# Changing a minibinder against an unannotated freshwater metagenome protein

The target is an unannotated protein from a freshwater metagenome, possibly a single domain of it.

Target sequence: MSLAWIENQGERILPVFTGVSELMAWNPQARPLRGESAEVVAASLAEGAVGVLVNPEGQAFSITGAAARSIALGYRLYPQWQDPVIEEALERALEGEPIATAFLQAPPPEDLVDLVVVLVMIPDTEIAVRVMEKLRADPVVTVRLERGIDLAVLPVLEG

Starting binder: NYLSDEEFKKRLSAFFEALLSGEDASLLVAKASFYIALYPDEDTEGLSDEEAWKLFLEEYGAAAQ

Modelled complex:
Amino acid sequence: MSLAWIENQGERILPVFTGVSELMAWNPQARPLRGESAEVVAASLAEGAVGVLVNPEGQAFSITGAAARSIALGYRLYPQWQDPVIEEALERALEGEPIATAFLQAPPPEDLVDLVVVLVMIPDTEIAVRVMEKLRADPVVTVRLERGIDLAVLPVLEG
Amino acid sequence: NYLSDEEFKKRLSAFFEALLSGEDASLLVAKASFYIALYPDEDTEGLSDEEAWKLFLEEYGAAAQ
């Protein structure tokens, strides 16, 4: 079966529609087919496209990158600093480390990262690097993040 | 039962408003449906929508990868 694609400079995106009227406004020659979002997005990514473009003739909205990958896998979308699956990956990265506590924070708006990891620990560069290497290598992080992770260390005061 | 087209459209619009505002849109998208555009061809000519969707899953579904 032949899907209608949008192509621009070698990149493809799958147009998707919230109704038949929106589809007919885009391509009156096409046959509308309704399907589940996860399967549609997964098909687009499997064909090498960047994701889906909702209602191209209306208030167009693209779903690409980490959001598209998460939808295709059936994962719930969260802000990355509130994502319990990323929190579990952090817990795995902390196993066996002398770290008092750790948590996720939203990045400052000017930073080009998806989240900040805060480690509450006695400062130790080797421990912090090891934790961050394990976290960044976790498959969960690869799927659910796009831009990356910053580190902040909050020193534990002995007293 | 599947949602009516009108209810689906409302939920999809609510999802996009939530996403743009930074709210949690999780399960709405996972259960949403989209219309996709098929070119007329001999493979889908005469198929019902249910049959065409089954063919889509066979050709493009994760198991076909």
């Amino acid at each position: 079966m032949s899907l209608a694609w949008i192509e621009n400079q070698g990149e493809r995106i799958l147009p998707v529609f919230t109704g038949v009227s929106e589809l007919m406004a885009w391509n009156p020659q096409a046959r509308p087919l309704r399907g589940e979002s996860a399967e549609v997005v997964a098909a687009s990514l499997a064909e090498g496209a960047v994701g889906v473009l909702v209602n191209p003739e209306g208030q167009a909205f693209s779903i690409t990158g980490a959001a598209a990958r998460s939808i295709a896998l059936g994962y719930r979308l969260y802000p990355q600093w509130q994502d319990p699956v990323i929190e579990e990956a952090l817990e795995r990265a902390l196993e066996g480390e002398p770290i008092a506590t750790a948590f996720l924070q939203a990045p400052p708006p000017e930073d080009l990262v998806d989240l900040v990891v805060v480690l509450v620990m006695i400062p130790d560069t080797e421990i912090a690097v090891r934790v961050m290497e394990k976290l960044r290598a976790d498959p969960v992080v690869t799927v659910r993040l796009e831009r990356g992770i910053d580190l902040a260390v909050l020193p534990v005061l002995e007293g | 039962n599947y949602l009516s087209d009108e209810e689906f459209k409302k939920r999809l619009s609510a999802f996009f408003e939530a996403l743009l505002s930074g709210e949690d849109a999780s399960l709405l998208v996972a259960k949403a449906s989209f219309y996709i555009a098929l070119y007329p061809d001999e493979d889908t000519e005469g198929l019902s929508d249910e049959e065409a969707w089954k063919l889509f899953l066979e050709e493009y579904g994760a198991a076909a990868q």

All structures here are predicted, and every statement about binding is computed from them rather than measured.

## Phe8 to Leu, Tyr60 to Pro, Ala62 to Leu

This mutant is predicted to diminish binding sharply, and it has no reliable placement on the target. In the starting design, Phe8 rests against target Thr18, while Tyr60 hydrogen-bonds to the backbone of target Met1 and contacts Leu3, Ala43 and Glu47. Proline removes that ring and may disrupt the binder's second helix, though the other changes could contribute.

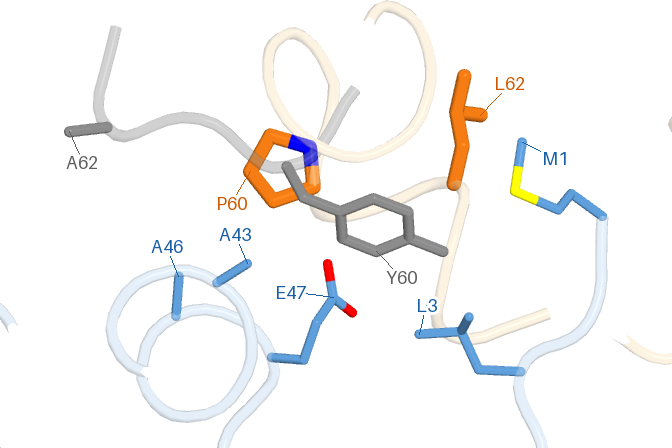
Tyr60 to Pro and Ala62 to Leu near target Met1, Leu3, Ala43 and Glu47, with old side chains gray, new ones orange and target residues blue. Only one of the repeated predictions is pictured each time, with dashes for its possible hydrogen bonds; only those that persist from model to model count as bonds in the text.

## Phe34 to Leu, Leu47 to Asp, Gln65 to Asp

Predicted binding falls steeply, with no dependable pose. Phe34, on the binder's strand, sits against target Val16, Ser37, Val40 and Val54, and leucine may underfill this mostly hydrophobic site. Asp47 also puts a charge in a loop whose backbone bonds to target Arg31.

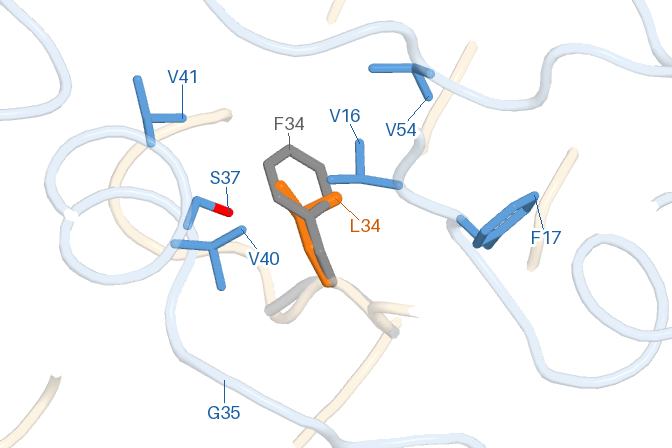
Phe34 to Leu among target Val16, Ser37, Val40 and Val54.

## Ser26 to Ala, Ala37 to Ser, Asp43 to Gly

These changes are predicted to diminish binding. The pose shifts, and position 26 loses target Arg76. Strand residue 37 gains a hydrogen bond to target Asn27 but gives up Leu23 and its backbone pairing with Ala4. A hydroxyl may suit this nonpolar spot poorly.

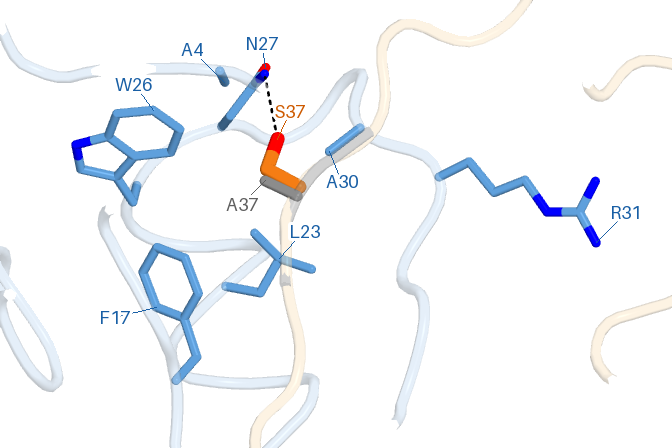
Ala37 to Ser beside target Ala4, Leu23, Trp26 and Asn27.

## Asp24 to Met, Leu55 to Val

Predicted binding is essentially unchanged, so the starting design remains the current lead. The pose shifts and loop residue 24 loses its salt bridge to target Arg76, while Val55 still reaches target Met1. That salt bridge appears dispensable.

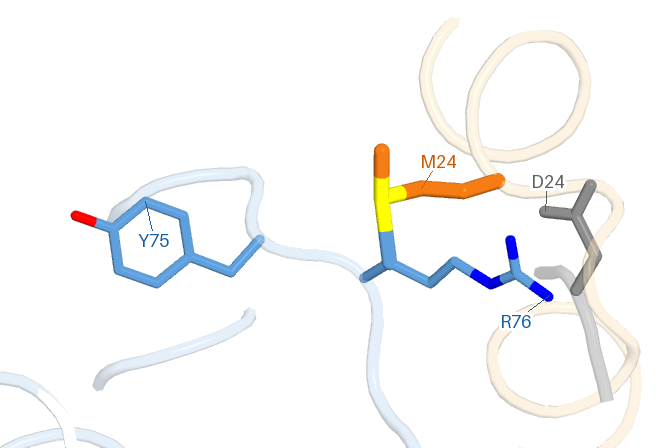
Asp24 to Met near target Tyr75 and Arg76, with the old binder overlaid on the new pose.

## Ser48 to Glu, Phe56 to Met

The pair is expected to diminish binding, and the model finds no trustworthy pose. Ser48 bonds through its backbone to target Arg31. Phe56, in the second helix, lies against target Met1, Leu3, Glu39 and Ala43, a surface that flexible methionine may cover less well than a flat ring.

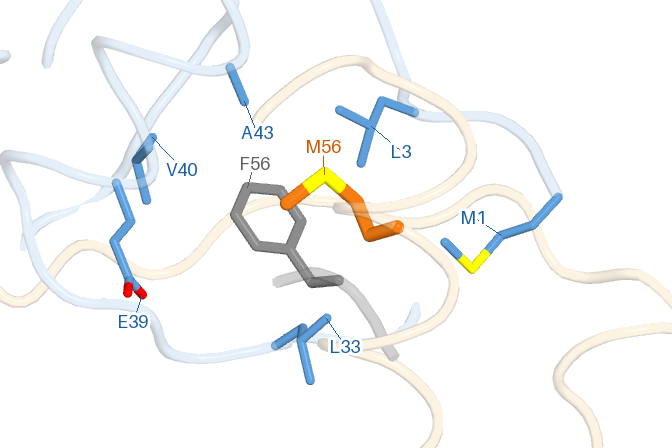
Phe56 to Met facing target Met1, Leu3, Glu39 and Ala43.

## Ala32 to Ser, Leu38 to Val

This mutant is predicted to boost binding and becomes the current lead. Ser32 preserves the backbone bonds to target Ser37. Val38 keeps its contacts with target Met1 and Leu33 and its backbone pairing with Arg31, though it no longer leans on that arginine. The contacts do not explain the gain, but valine's preference for strands may help.

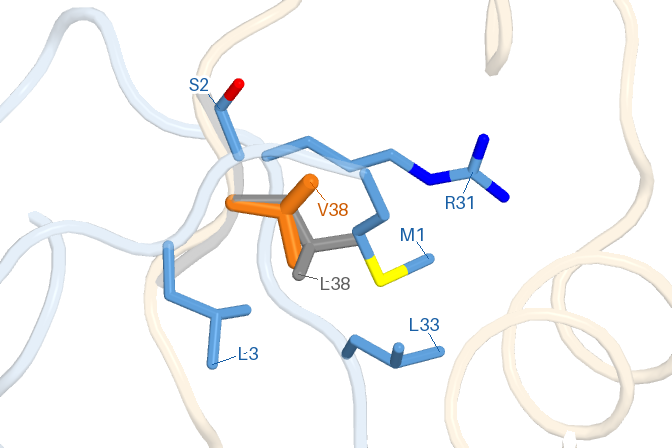
Leu38 to Val beside target Met1, Arg31 and Leu33.

## Tyr35 to Lys, Phe56 to Val, Glu59 to Arg

A large drop in binding is predicted, and the binder cannot be placed with confidence. In the current lead, strand residue Tyr35 pairs with target Phe17 and spreads across Thr18, Gly19 and Val20. Lysine replaces that ring with a positive charge near target Arg34. The second helix also loses Phe56's bulk and the glutamate bonded to target Met1, so several causes are plausible.

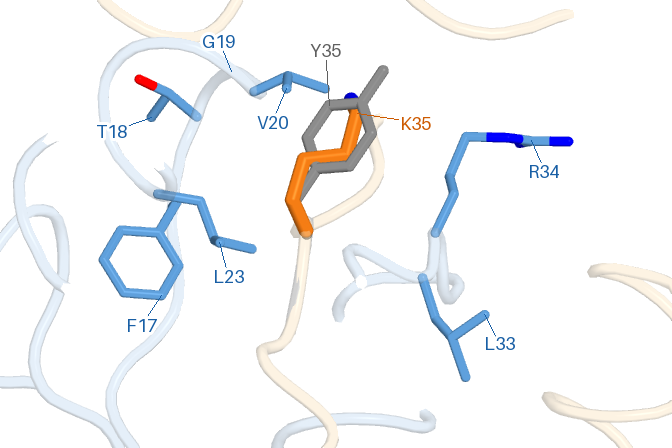
Tyr35 to Lys near target Phe17, Thr18, Val20 and Arg34.

## Ile36 to Ser, Glu59 to Asp

Together these are predicted to diminish binding greatly. Ile36 pairs with target Leu33 and nestles against it and Val40, while Glu59 reaches the backbone of target Met1. The mutant adopts another pose in which neither position holds a contact. Small, polar serine probably cannot anchor the strand, and aspartate may be too short.

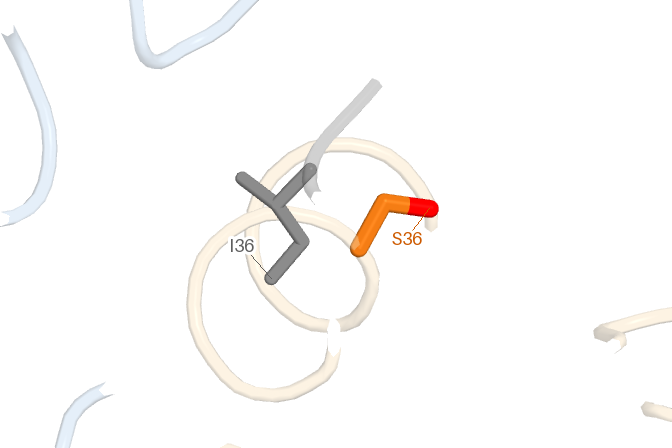
Ile36 to Ser with the old binder overlaid on the new pose, where no target residue is near enough to draw.

## Ser26 to Thr, Ala30 to Asp, Ala64 to Leu

The prediction is a boost in binding, and all three changes enter the current lead. Whereas Ser26 touches only target Tyr78, Thr26 adds Arg76 and a hydrogen bond to the Leu77 backbone. Leu64 newly reaches target Glu39 and Ala42, and Asp30 makes no lasting contact. The added nonpolar surface at 26 or 64 could account for the gain.

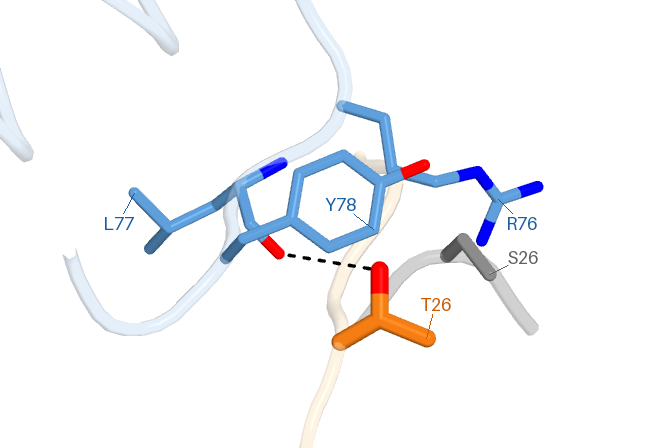
Ser26 to Thr against target Arg76, Leu77 and Tyr78.

## Asp5 to Glu, Leu28 to Ile

Predicted binding diminishes. Asp5, in the first helix, forms a salt bridge with target Arg34, but the longer glutamate lies against Thr18 and Gly19 instead. Ile28 keeps leucine's contact with target Arg76, making the lost bridge the likelier cause.

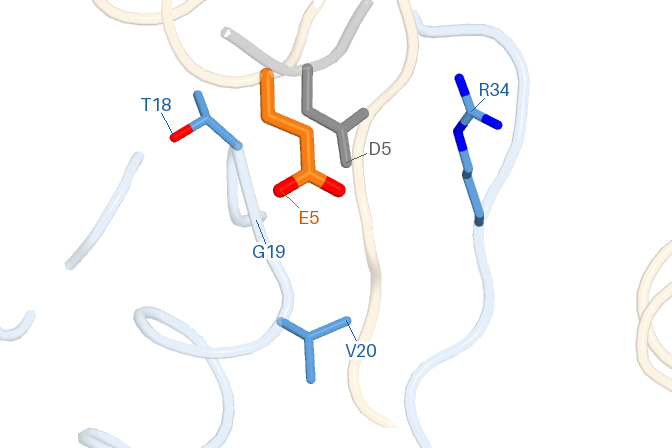
Asp5 to Glu near target Thr18, Gly19 and Arg34.

## Asp5 to Glu, Asp43 to Glu, Ala52 to Leu

This combination is predicted to diminish binding. Glu5 again misses target Arg34 and now approaches the like charge of Glu22. Position 43 stays peripheral. Leu52 extends alanine's contact with target Leu33 to Met1 and Arg31, but any benefit appears outweighed.

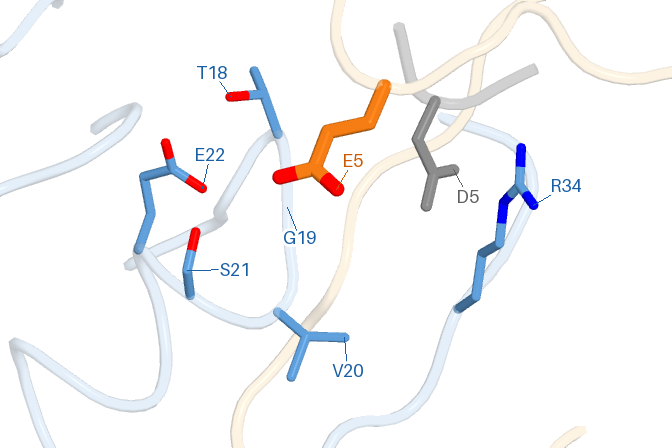
Asp5 to Glu near target Gly19, Glu22 and Arg34.

## Asp5 to Asn, Phe15 to Leu, Asp24 to Asn

Binding is expected to diminish markedly. Neutral Asn5 cannot form the salt bridge to target Arg34, and Asn24 loses a faint contact with Gln82. Position 15, in the first helix, trades target Leu77 for Phe61. Losing both a charge pair and an aromatic ring may explain the size of the fall.

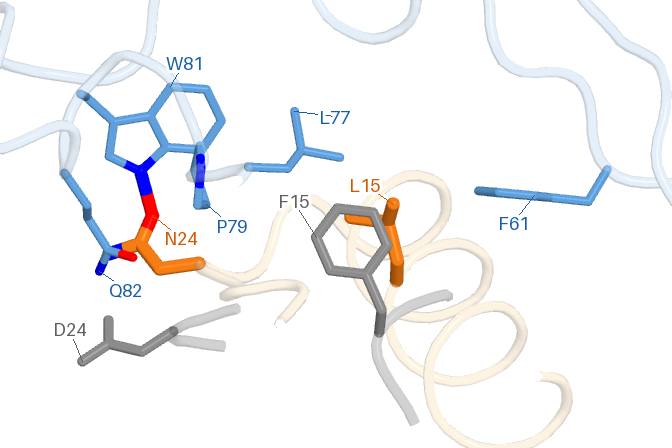
Phe15 to Leu and Asp24 to Asn near target Phe61, Leu77 and Gln82.

## Ser13 to Asp, Ala52 to Leu

These two changes are predicted to boost binding and join the current lead. Position 13 has no stable target contact before or after. Leu52 again reaches target Met1, Arg31 and Leu33, this time with Asp5 intact, and nearby Phe56 gains Leu33. Fuller hydrophobic packing is the likely reason, although Asp13 could act indirectly.

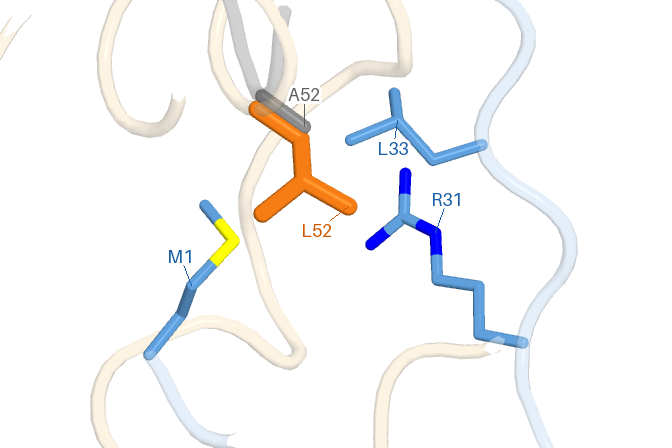
Ala52 to Leu against target Met1, Arg31 and Leu33.

## Asp5 to Glu, Leu12 to Ile, Leu28 to Ile

The model predicts diminished binding. Ile12 makes firmer contact with target Val54 and Ile28 retains Arg76, but Glu5 once more forfeits the bridge to Arg34. The repetition suggests that side-chain length matters at position 5, as well as charge.

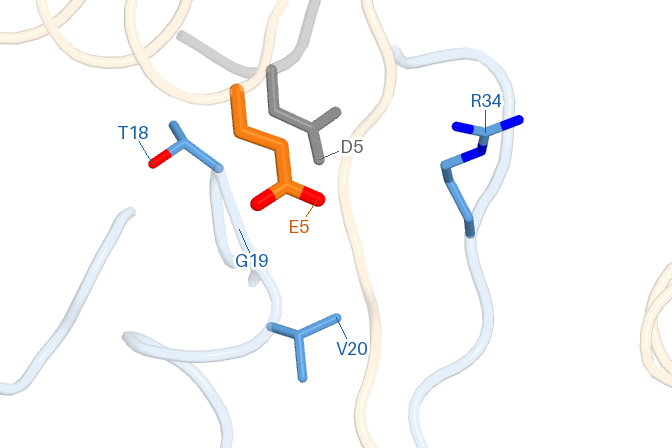
Asp5 to Glu beside target Thr18, Gly19, Val20 and Arg34.

## Asp5 to Glu, Tyr39 to Glu

Here predicted binding diminishes severely. Glu5 leaves target Arg34 and lies near Glu22. Loop residue Glu39 keeps tyrosine's contacts with target Ser2, Leu3 and Ala4, so contacts alone do not explain why this fall exceeds those of the other Glu5 mutants. Placing a charge against that uncharged stretch may be costly.

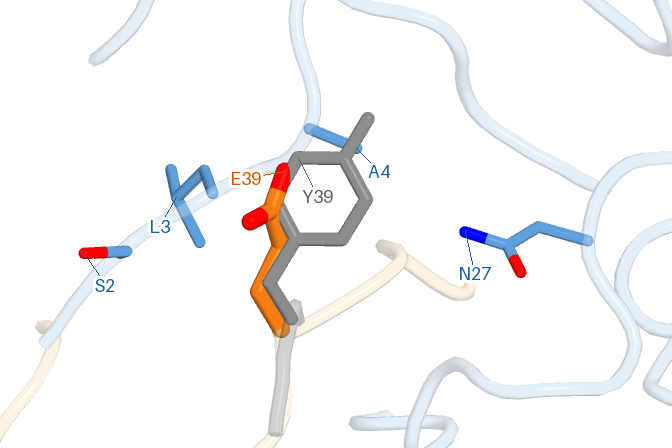
Tyr39 to Glu beside target Ser2, Leu3 and Ala4.

## Phe16 to Tyr, Glu45 to Ser

A heavy loss of binding is predicted. Phe16, in the first helix, rests on target Phe61, whereas tyrosine holds no contact, and binder Thr26 loses target Arg76 and Leu77. Position 45 only grazes target Arg31 either way. The added hydroxyl may fit poorly in a hydrophobic site.

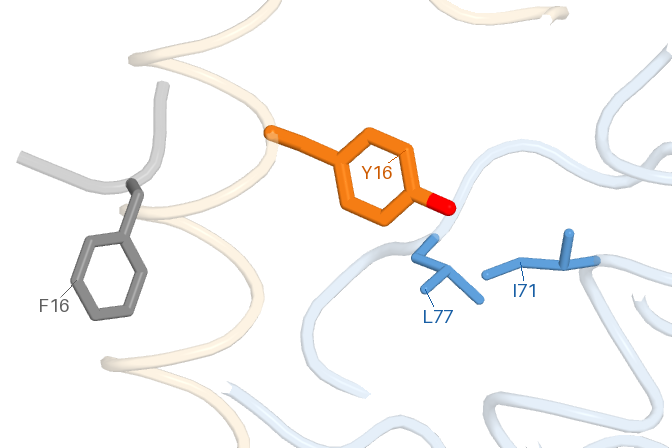
Phe16 to Tyr near target Ile71 and Leu77, with the old binder overlaid on the new pose.

## The resulting design

The best design carries Ser13 to Asp, Ser26 to Thr, Ala30 to Asp, Ala32 to Ser, Leu38 to Val, Ala52 to Leu and Ala64 to Leu. It is predicted to bind far better than the starting design, with a confidently modelled interface.

Final binder: NYLSDEEFKKRLDAFFEALLSGEDATLLVDKSSFYIAVYPDEDTEGLSDEELWKLFLEEYGAALQ

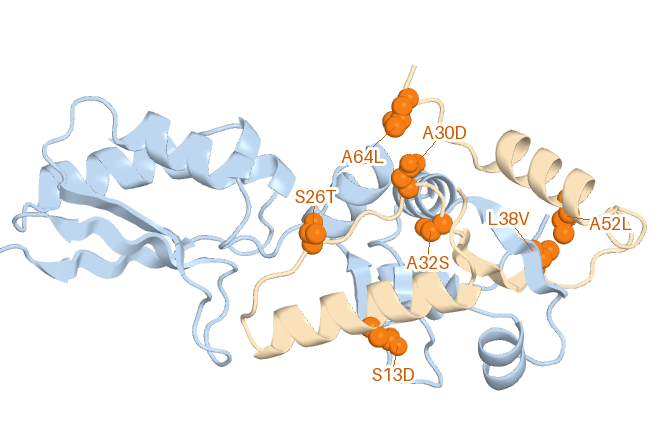
The final complex, with the target pale blue, the binder pale orange and changed side chains as orange spheres.

## What this target wants

Every mutant combines changes, so single-position preferences remain inferences. The predictions favor a central binder strand that pairs with the target's backbone and presents mostly nonpolar side chains: aromatic Phe34 and Tyr35, branched Ile36 and Val38, and small Ala37, followed by the ring of Tyr39.

Around it, they favor hydrophobic bulk from Leu52, Phe56 and Tyr60 over the patch formed by target Met1, Leu3 and Leu33, with Glu59 bonding to the Met1 backbone. The first helix does best with phenylalanines at 15 and 16, facing target Leu77 and Phe61, and a short aspartate at 5 for target Arg34. Threonine at 26 suits the target loop from Arg76 to Tyr78.

The predictions argue against polar or charged replacements along the strand, shrinking the aromatic anchors, adding a hydroxyl at 16, placing proline in the second helix, and lengthening or neutralizing Asp5.